# Mutating a minibinder against transthyretin

Target, transthyretin from Percomorphaceae: MSAYRLQQLKGHILPENKITAMTGSPSPLTTHVLNTAMGVPGSNLALSLYRQDPCTNAWSLITTGSTNDDGRCPALITRQMFISGVYKIRFETAQYWESMGETCFYPYVEIVFTIDDPWPKVPYPSAPEPFLL

Starting minibinder, 69 residues: LPRLRFTVRAPPNATARARLDGEVEVVRSDPGRWEFEAPRRRASGRELTLEVEVSAGGQSLRITLRIRQ

Structure prediction before any mutation:
Amino acid sequence: MSAYRLQQLKGHILPENKITAMTGSPSPLTTHVLNTAMGVPGSNLALSLYRQDPCTNAWSLITTGSTNDDGRCPALITRQMFISGVYKIRFETAQYWESMGETCFYPYVEIVFTIDDPWPKVPYPSAPEPFLL
Amino acid sequence: LPRLRFTVRAPPNATARARLDGEVEVVRSDPGRWEFEAPRRRASGRELTLEVEVSAGGQSLRITLRIRQ
């Protein structure tokens, strides 16, 4: 028996209710997928969320999951974890279309976006600075 | 104020289009890689909605990301 199997608990998707209770608000990052070709939810679509290490440029996995029957993934990350940085979300569309019994025309979609908070959450305001008017 | 920039990647036979709160500016468009930039925004609503639609061969998905502070 190998003990290192137990270290695979990170990246766990938290229930929406728990995230709301922790922050008093919904998850800071959610997704919804619609199959527009068929007019149905894009359900059971596997996805992964990453954040880029600014020193190495390597992608670190934050969360894995899949969309629910409504095509939603309502809790991808907690507010505490959702810091400024470069993020990537990868959708495994090959698995999706193949599960629908179709030949896949595009096996993946990746969306890379930057969270650059122009309204920084600071624990204590710094010295006064020019106001935006 | 900083602009929200994002990139969509998919195989080169796909097409992609995007909207951020209904508006988007295409910065660069190469096969399989599209860069989008949203206009400068005030964080009045504390929620941003990015909508990306990717299509190929009669297959189409609309992916919406909601980003909330």

The site consists mainly of target β-strands with two available edges. Binder strand 1 pairs with one at target Glu110 and Val112, while binder strand 6 follows the other from target Pro28 to Thr36. Binder side chains meet a hydrophobic surface that includes target Val33, Ile89, Phe91, Ile111 and Phe113, along with the target's helical Trp97 and its Glu102–Pro107 loop.

All structures and binding outcomes here are computational estimates, and none has been measured. Each variant is compared with the parent sequence, meaning the best design up to that point.

## 1. p.Gly22Asp

Binder Gly22 lies in a loop with no persistent target contact. With aspartate there, predicted binding is essentially unchanged, and the parent sequence stays. Asp22 also sits clear of the target, which probably explains why the added charge matters little.

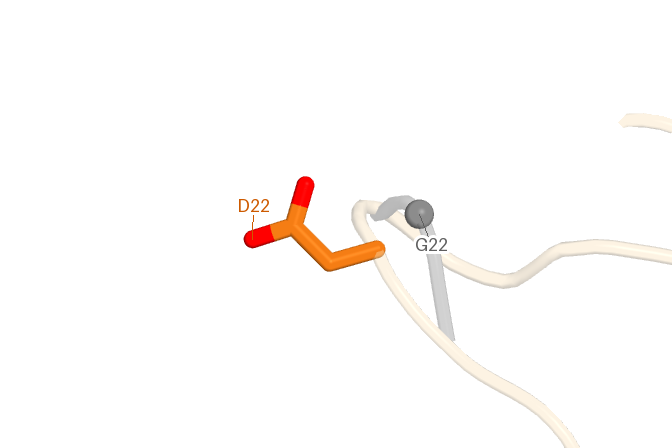
Close-up of p.Gly22Asp, with the old residue gray and the new one orange; target residues, blue when shown, are too distant to appear. In every panel, a dashed line is a polar contact in that particular model; the text goes by what most predictions agree on, which may be fewer bonds.

## 2. p.Arg5Leu

Binder Arg5, in strand 1, only grazes target Val112, Phe113 and Thr114. The calculation is indifferent to leucine, which is not kept. Leu5 brushes target Phe113 and Thr114, so neither side chain appears to contribute much.

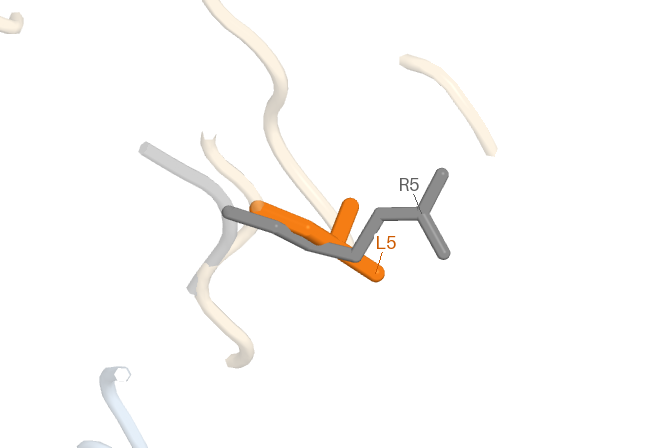
The p.Arg5Leu mutation, with no target residue near enough to draw.

## 3. p.Gln59Ile

In strand 6, binder Gln59 rests against target Trp97 and Phe105 and hydrogen-bonds to Glu102 and the backbone of Thr103 and Phe105. Predicted binding stays about level with isoleucine, and the parent sequence is retained.

Ile59 gives up those hydrogen bonds but lies against target Trp97, Glu102, Cys104 and Tyr106. Among other shifts, binder Asn13 loses its bond to target Phe105 and binder Arg40 gains a salt bridge to target Asp116. The gains and losses may cancel.

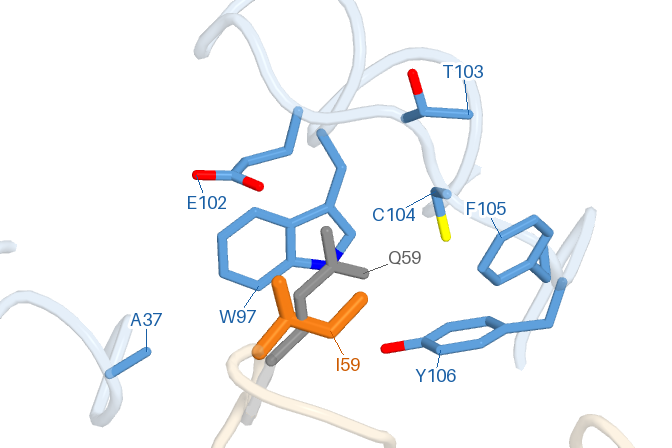
The p.Gln59Ile mutation beside target Trp97 and the stretch from Glu102 to Tyr106.

## 4. p.Thr7Phe and p.Arg68Met

Binder Thr7, in strand 1, pairs with the backbone of target Val112. Binder Arg68, in strand 6, pairs with target Pro28 and leans on Pro26 and Pro28. Together the mutations make no appreciable difference to predicted binding, and neither is adopted.

Both backbone pairings survive. Phe7 adds packing against target Val112, while Met68 loses touch with target Pro26. These positions seem to act chiefly through their main chain.

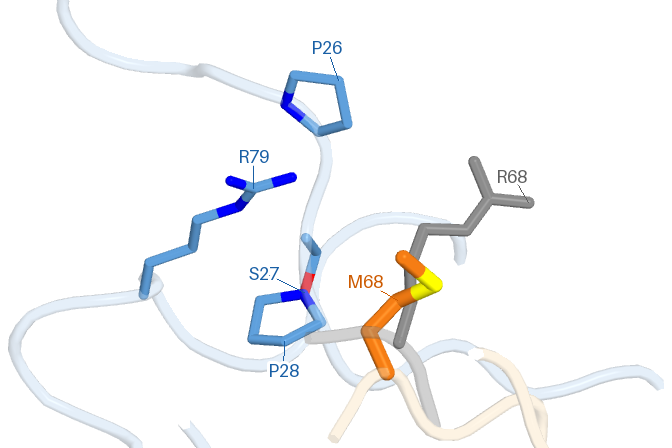
The p.Arg68Met mutation with target Pro26, Ser27, Pro28 and Arg79.

## 5. p.Gln59Leu

Leucine replaces binder Gln59, whose amide can bond to the target loop around Glu102. The calculation rates this variant about equal to the parent sequence, so glutamine remains. Leu59 contacts target Trp97, Glu102 and Cys104 without hydrogen bonding. As with isoleucine, nonpolar packing plausibly compensates for the lost polar contacts.

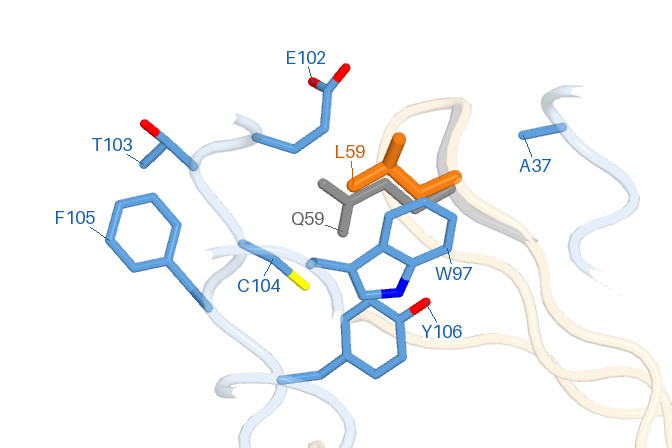
The p.Gln59Leu mutation among target residues including Trp97, Glu102 and Cys104.

## 6. p.Leu61Arg

Binder Leu61, in strand 6, nestles among target Val33, Asn35, Thr93, Tyr96, Trp97 and Tyr106. Arginine leaves predicted binding much the same and is not carried forward. Arg61 still reaches target Val33, Thr93, Trp97 and Tyr106, and its backbone bonds to Thr36 instead of Tyr106. Its long aliphatic stem may stand in for leucine.

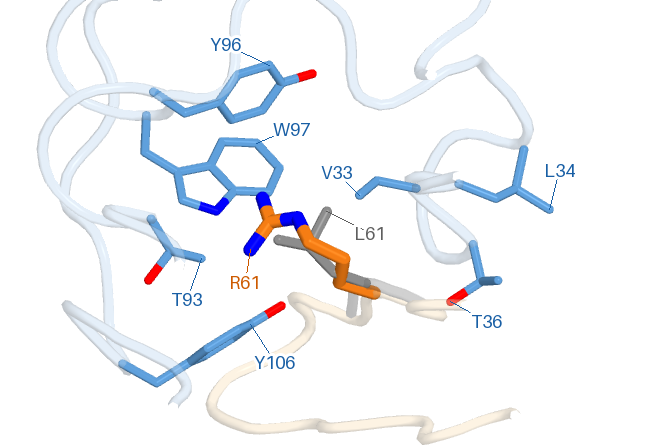
The p.Leu61Arg mutation near target Val33, Thr93, Tyr96, Trp97 and Tyr106.

## 7. p.Arg41Ile and p.Gln59Glu

Binder Arg41 is a loop residue without lasting target contact, whereas binder Gln59 hydrogen-bonds to target Glu102, Thr103 and Phe105. The pair of mutations is predicted to weaken binding and is dropped.

Ile41 stays off the target. Glu59 keeps the bond to target Phe105, loses the others and places a negative charge near target Glu102. Repulsion would fit the tolerance of uncharged isoleucine and leucine here, although an effect of p.Arg41Ile cannot be excluded.

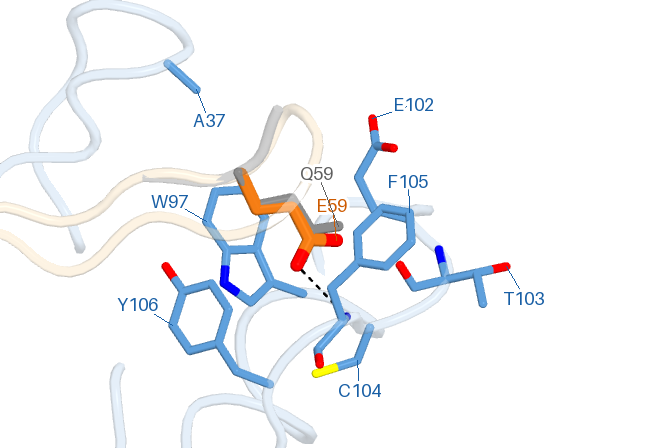
The p.Gln59Glu mutation with target Trp97, Glu102, Thr103, Phe105 and their neighbors.

## 8. p.Arg9Ser

Binder Arg9, in strand 1, shares a main-chain hydrogen bond with target Glu110. Serine is neutral in the calculation, and the parent sequence stands. Ser9 makes the same bond, suggesting that the pairing does not need a long, charged side chain.

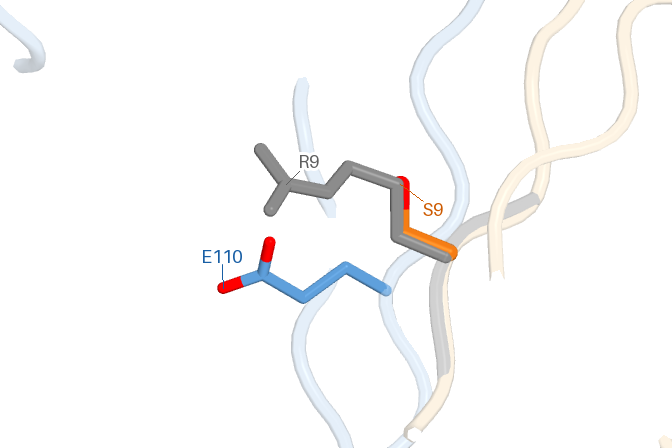
The p.Arg9Ser mutation opposite target Glu110.

## 9. p.Phe6Ala

Binder Phe6, in strand 1, sits against target Phe113. Trimming it to alanine is disfavored by the calculation, so phenylalanine stays. Ala6 makes only glancing contact with target Val112 and Phe113. A methyl group probably cannot cover the hydrophobic surface that the ring buries.

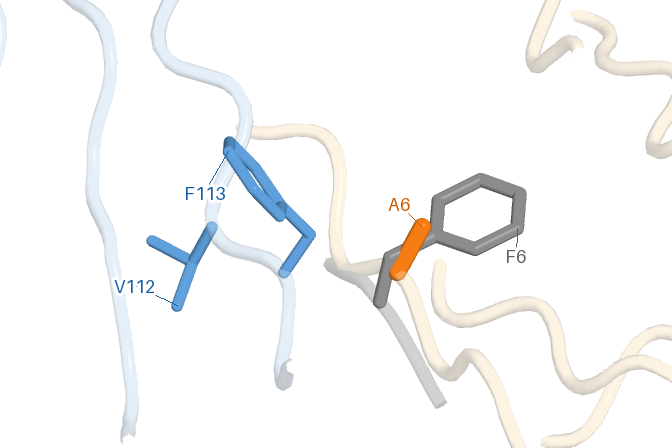
The p.Phe6Ala mutation beside target Val112 and Phe113.

## 10. p.Asn13Ser and p.Ile67Val

Binder Asn13, in a loop, bonds to the backbone of target Phe105. Binder Ile67, in strand 6, touches target Phe82, Phe113 and Ile115. Predicted binding is about the same with both mutations, and neither is kept.

Ser13 preserves the hydrogen bond, while Val67 retains only target Phe82. Both replacements resemble the originals chemically, which may be why they are tolerated.

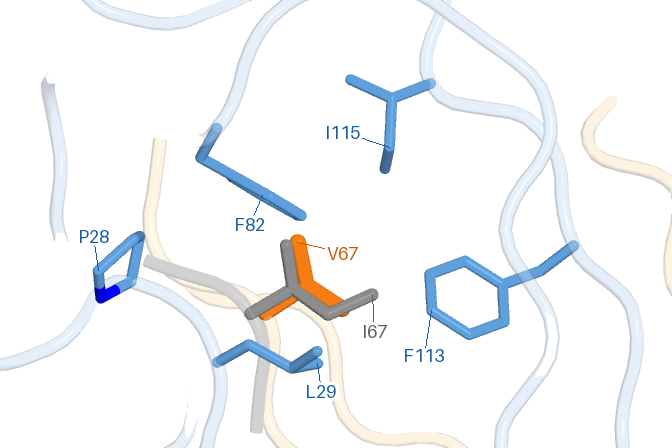
The p.Ile67Val mutation with target Pro28, Leu29, Phe82, Phe113 and Ile115.

## 11. p.Leu4Phe and p.Asp30Glu

Binder Leu4, in strand 1, just skims target Thr114, and binder Asp30, in strand 3, has no stable target contact. Predicted binding is improved, and this variant becomes the parent sequence.

Phe4 joins binder Phe6 against target Phe113, while Glu30 remains outside the interface. Binder Leu61 loses its packing with target Tyr106. The added aromatic contact is the likelier source of the gain, but neither mutation is tested alone.

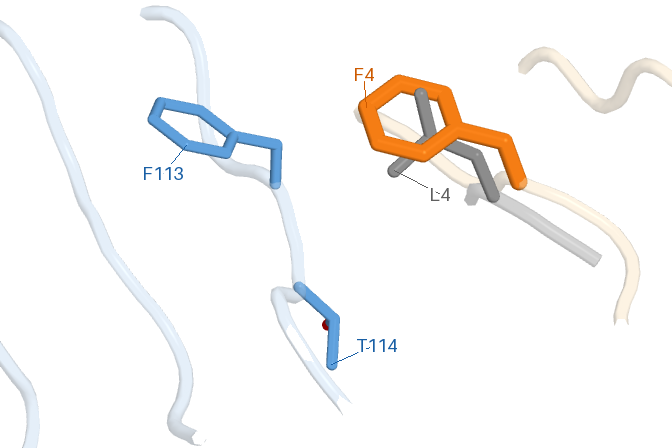
The p.Leu4Phe mutation beside target Phe113 and Thr114.

## 12. p.Pro11Ser

Binder Pro11, in the loop after strand 1, lies against target Tyr106, Pro107 and Tyr108. Serine is predicted to strengthen binding and enters the parent sequence.

Of those contacts, Ser11 keeps only Tyr106, but it adds a hydrogen bond to the backbone of target Phe105. Unlike proline, serine can donate hydrogen bonds, and the new bond may outweigh the lost packing.

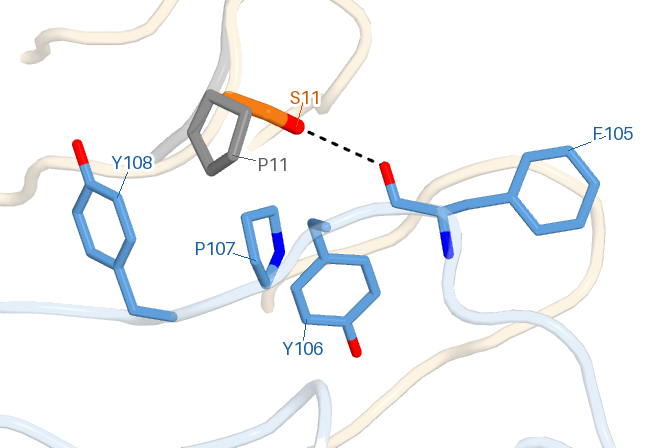
The p.Pro11Ser mutation with target Phe105, Tyr106, Pro107 and Tyr108.

## 13. p.Ser60Pro and p.Leu61Tyr

In strand 6, binder Ser60 bonds to target Thr36 through both backbone and side chain. Binder Leu61 contacts target Val33, Asn35, Thr93, Tyr96 and Trp97, with a backbone bond to Tyr106. Predicted binding is reduced, and both mutations are discarded.

Pro60 keeps backbone bonding to target Thr36 and touches Ala37, but lacks the hydroxyl. Tyr61 hydrogen-bonds to target Trp97, yet its packing shrinks to Thr93 and Trp97. Binder Ser11, Asn13 and Glu53 also lose hydrogen bonds to the target. The rigid proline, the bulky ring or both may unsettle this end of the interface.

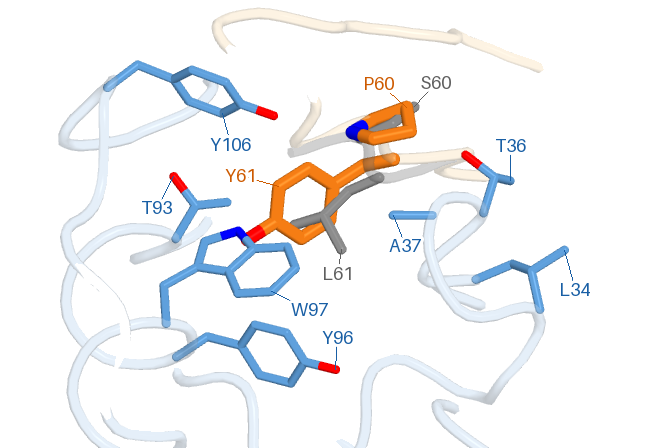
The p.Ser60Pro and p.Leu61Tyr mutations near target Thr36, Ala37, Thr93, Trp97 and Tyr106.

## 14. p.Leu1Pro

Binder Leu1, at the N-terminus, does not engage the target consistently. Proline has no clear effect on predicted binding and is not retained. Pro1 is equally uninvolved, as might be expected at a loose chain end.

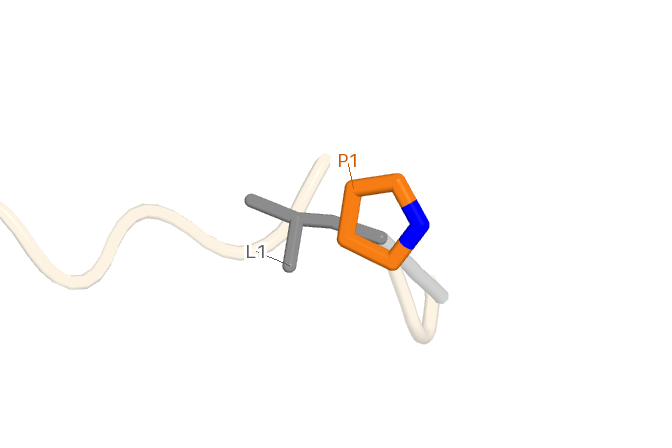
The p.Leu1Pro mutation, with no target residue in drawing range.

## 15. p.Leu65Tyr

Binder Leu65, in strand 6, fits among target Thr31, Ile89, Ile111 and Phe113. The calculation disfavors tyrosine, so leucine remains.

Tyr65 loses target Thr31, keeps the other contacts and extends to Leu29 and Phe91. Its wider reach probably comes at the cost of crowding, or of burying a polar hydroxyl in a hydrophobic pocket.

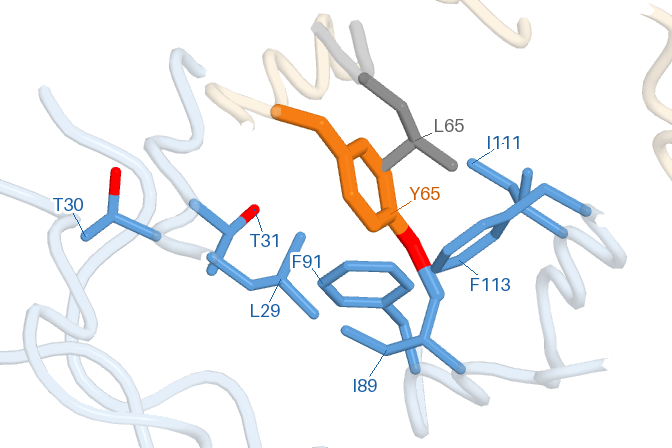
The p.Leu65Tyr mutation among target Leu29, Thr31, Ile89, Phe91, Ile111 and Phe113.

## 16. p.Arg9Met

Methionine replaces binder Arg9, the backbone partner of target Glu110. Predicted binding is effectively unchanged, and arginine stays. Met9 maintains the pairing and also rests against Glu110. Taken with the serine variant, this points to the main chain as the important part.

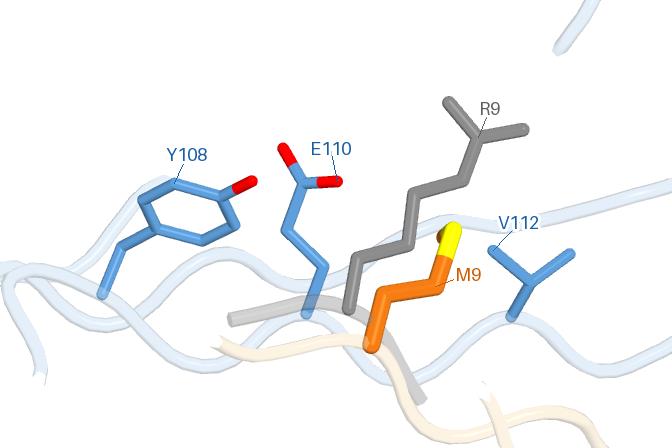
The p.Arg9Met mutation with target Tyr108, Glu110 and Val112.

## 17. p.Leu20Ser

Binder Leu20 occupies a loop with no sustained target contact. Serine is favored by the calculation and is carried forward. Ser20 does not engage the target either, so the contacts do not explain this result.

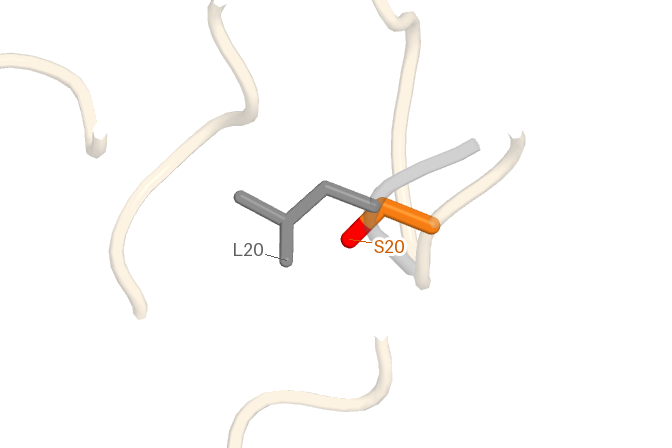
The p.Leu20Ser mutation, with no target residue close enough to show.

## The resulting design

The best design overall combines p.Leu4Phe, p.Pro11Ser, p.Leu20Ser and p.Asp30Glu. Its predicted binding is far better than that of the starting minibinder, and its interface is modelled with confidence.

Final sequence: LPRFRFTVRASPNATARARSDGEVEVVRSEPGRWEFEAPRRRASGRELTLEVEVSAGGQSLRITLRIRQ

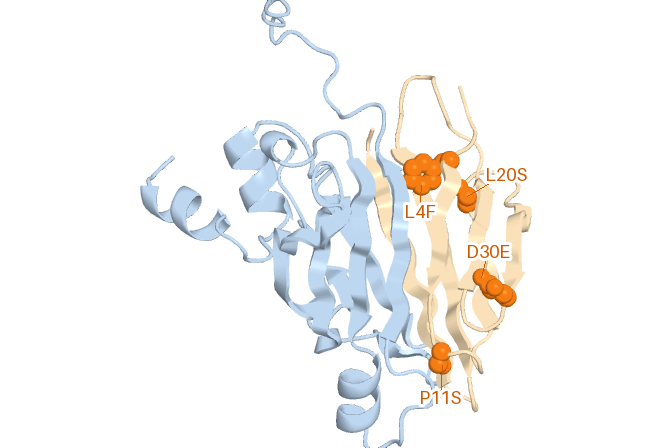
The whole final complex, with the target pale blue, the binder pale orange and the side chains that differ from the start as orange spheres.

## What this target wants from a binder

The predictions favor a binder that pairs with both target strand edges. Binder positions 7 and 9 hold one edge through their backbone, and positions 60, 62, 64, 66 and 68 hold the other. The side chains tried at 7, 9 and 68 make little difference.

The favored designs cover target Phe113 with aromatic rings at binder positions 4 and 6, although only the contribution of Phe6 is isolated. Aliphatic residues at binder positions 61, 63, 65 and 67 line the hydrophobic surface, helped by Val52 and Val54. Leucine is preferred to tyrosine at 65, position 61 also accepts arginine, and 52, 54 and 63 are untested.

Near target Phe105, the calculation prefers a small hydrogen-bond donor to proline at binder position 11. Binder position 59 accepts uncharged glutamine, isoleucine or leucine. Away from the interface, serine is favored at binder position 20 for reasons that remain unclear.

The predictions argue against removing the ring of binder Phe6 or placing tyrosine at 65. With less certainty, because these mutations come in pairs, they also discourage a negative charge at binder position 59 beside target Glu102, and proline at 60 combined with tyrosine at 61.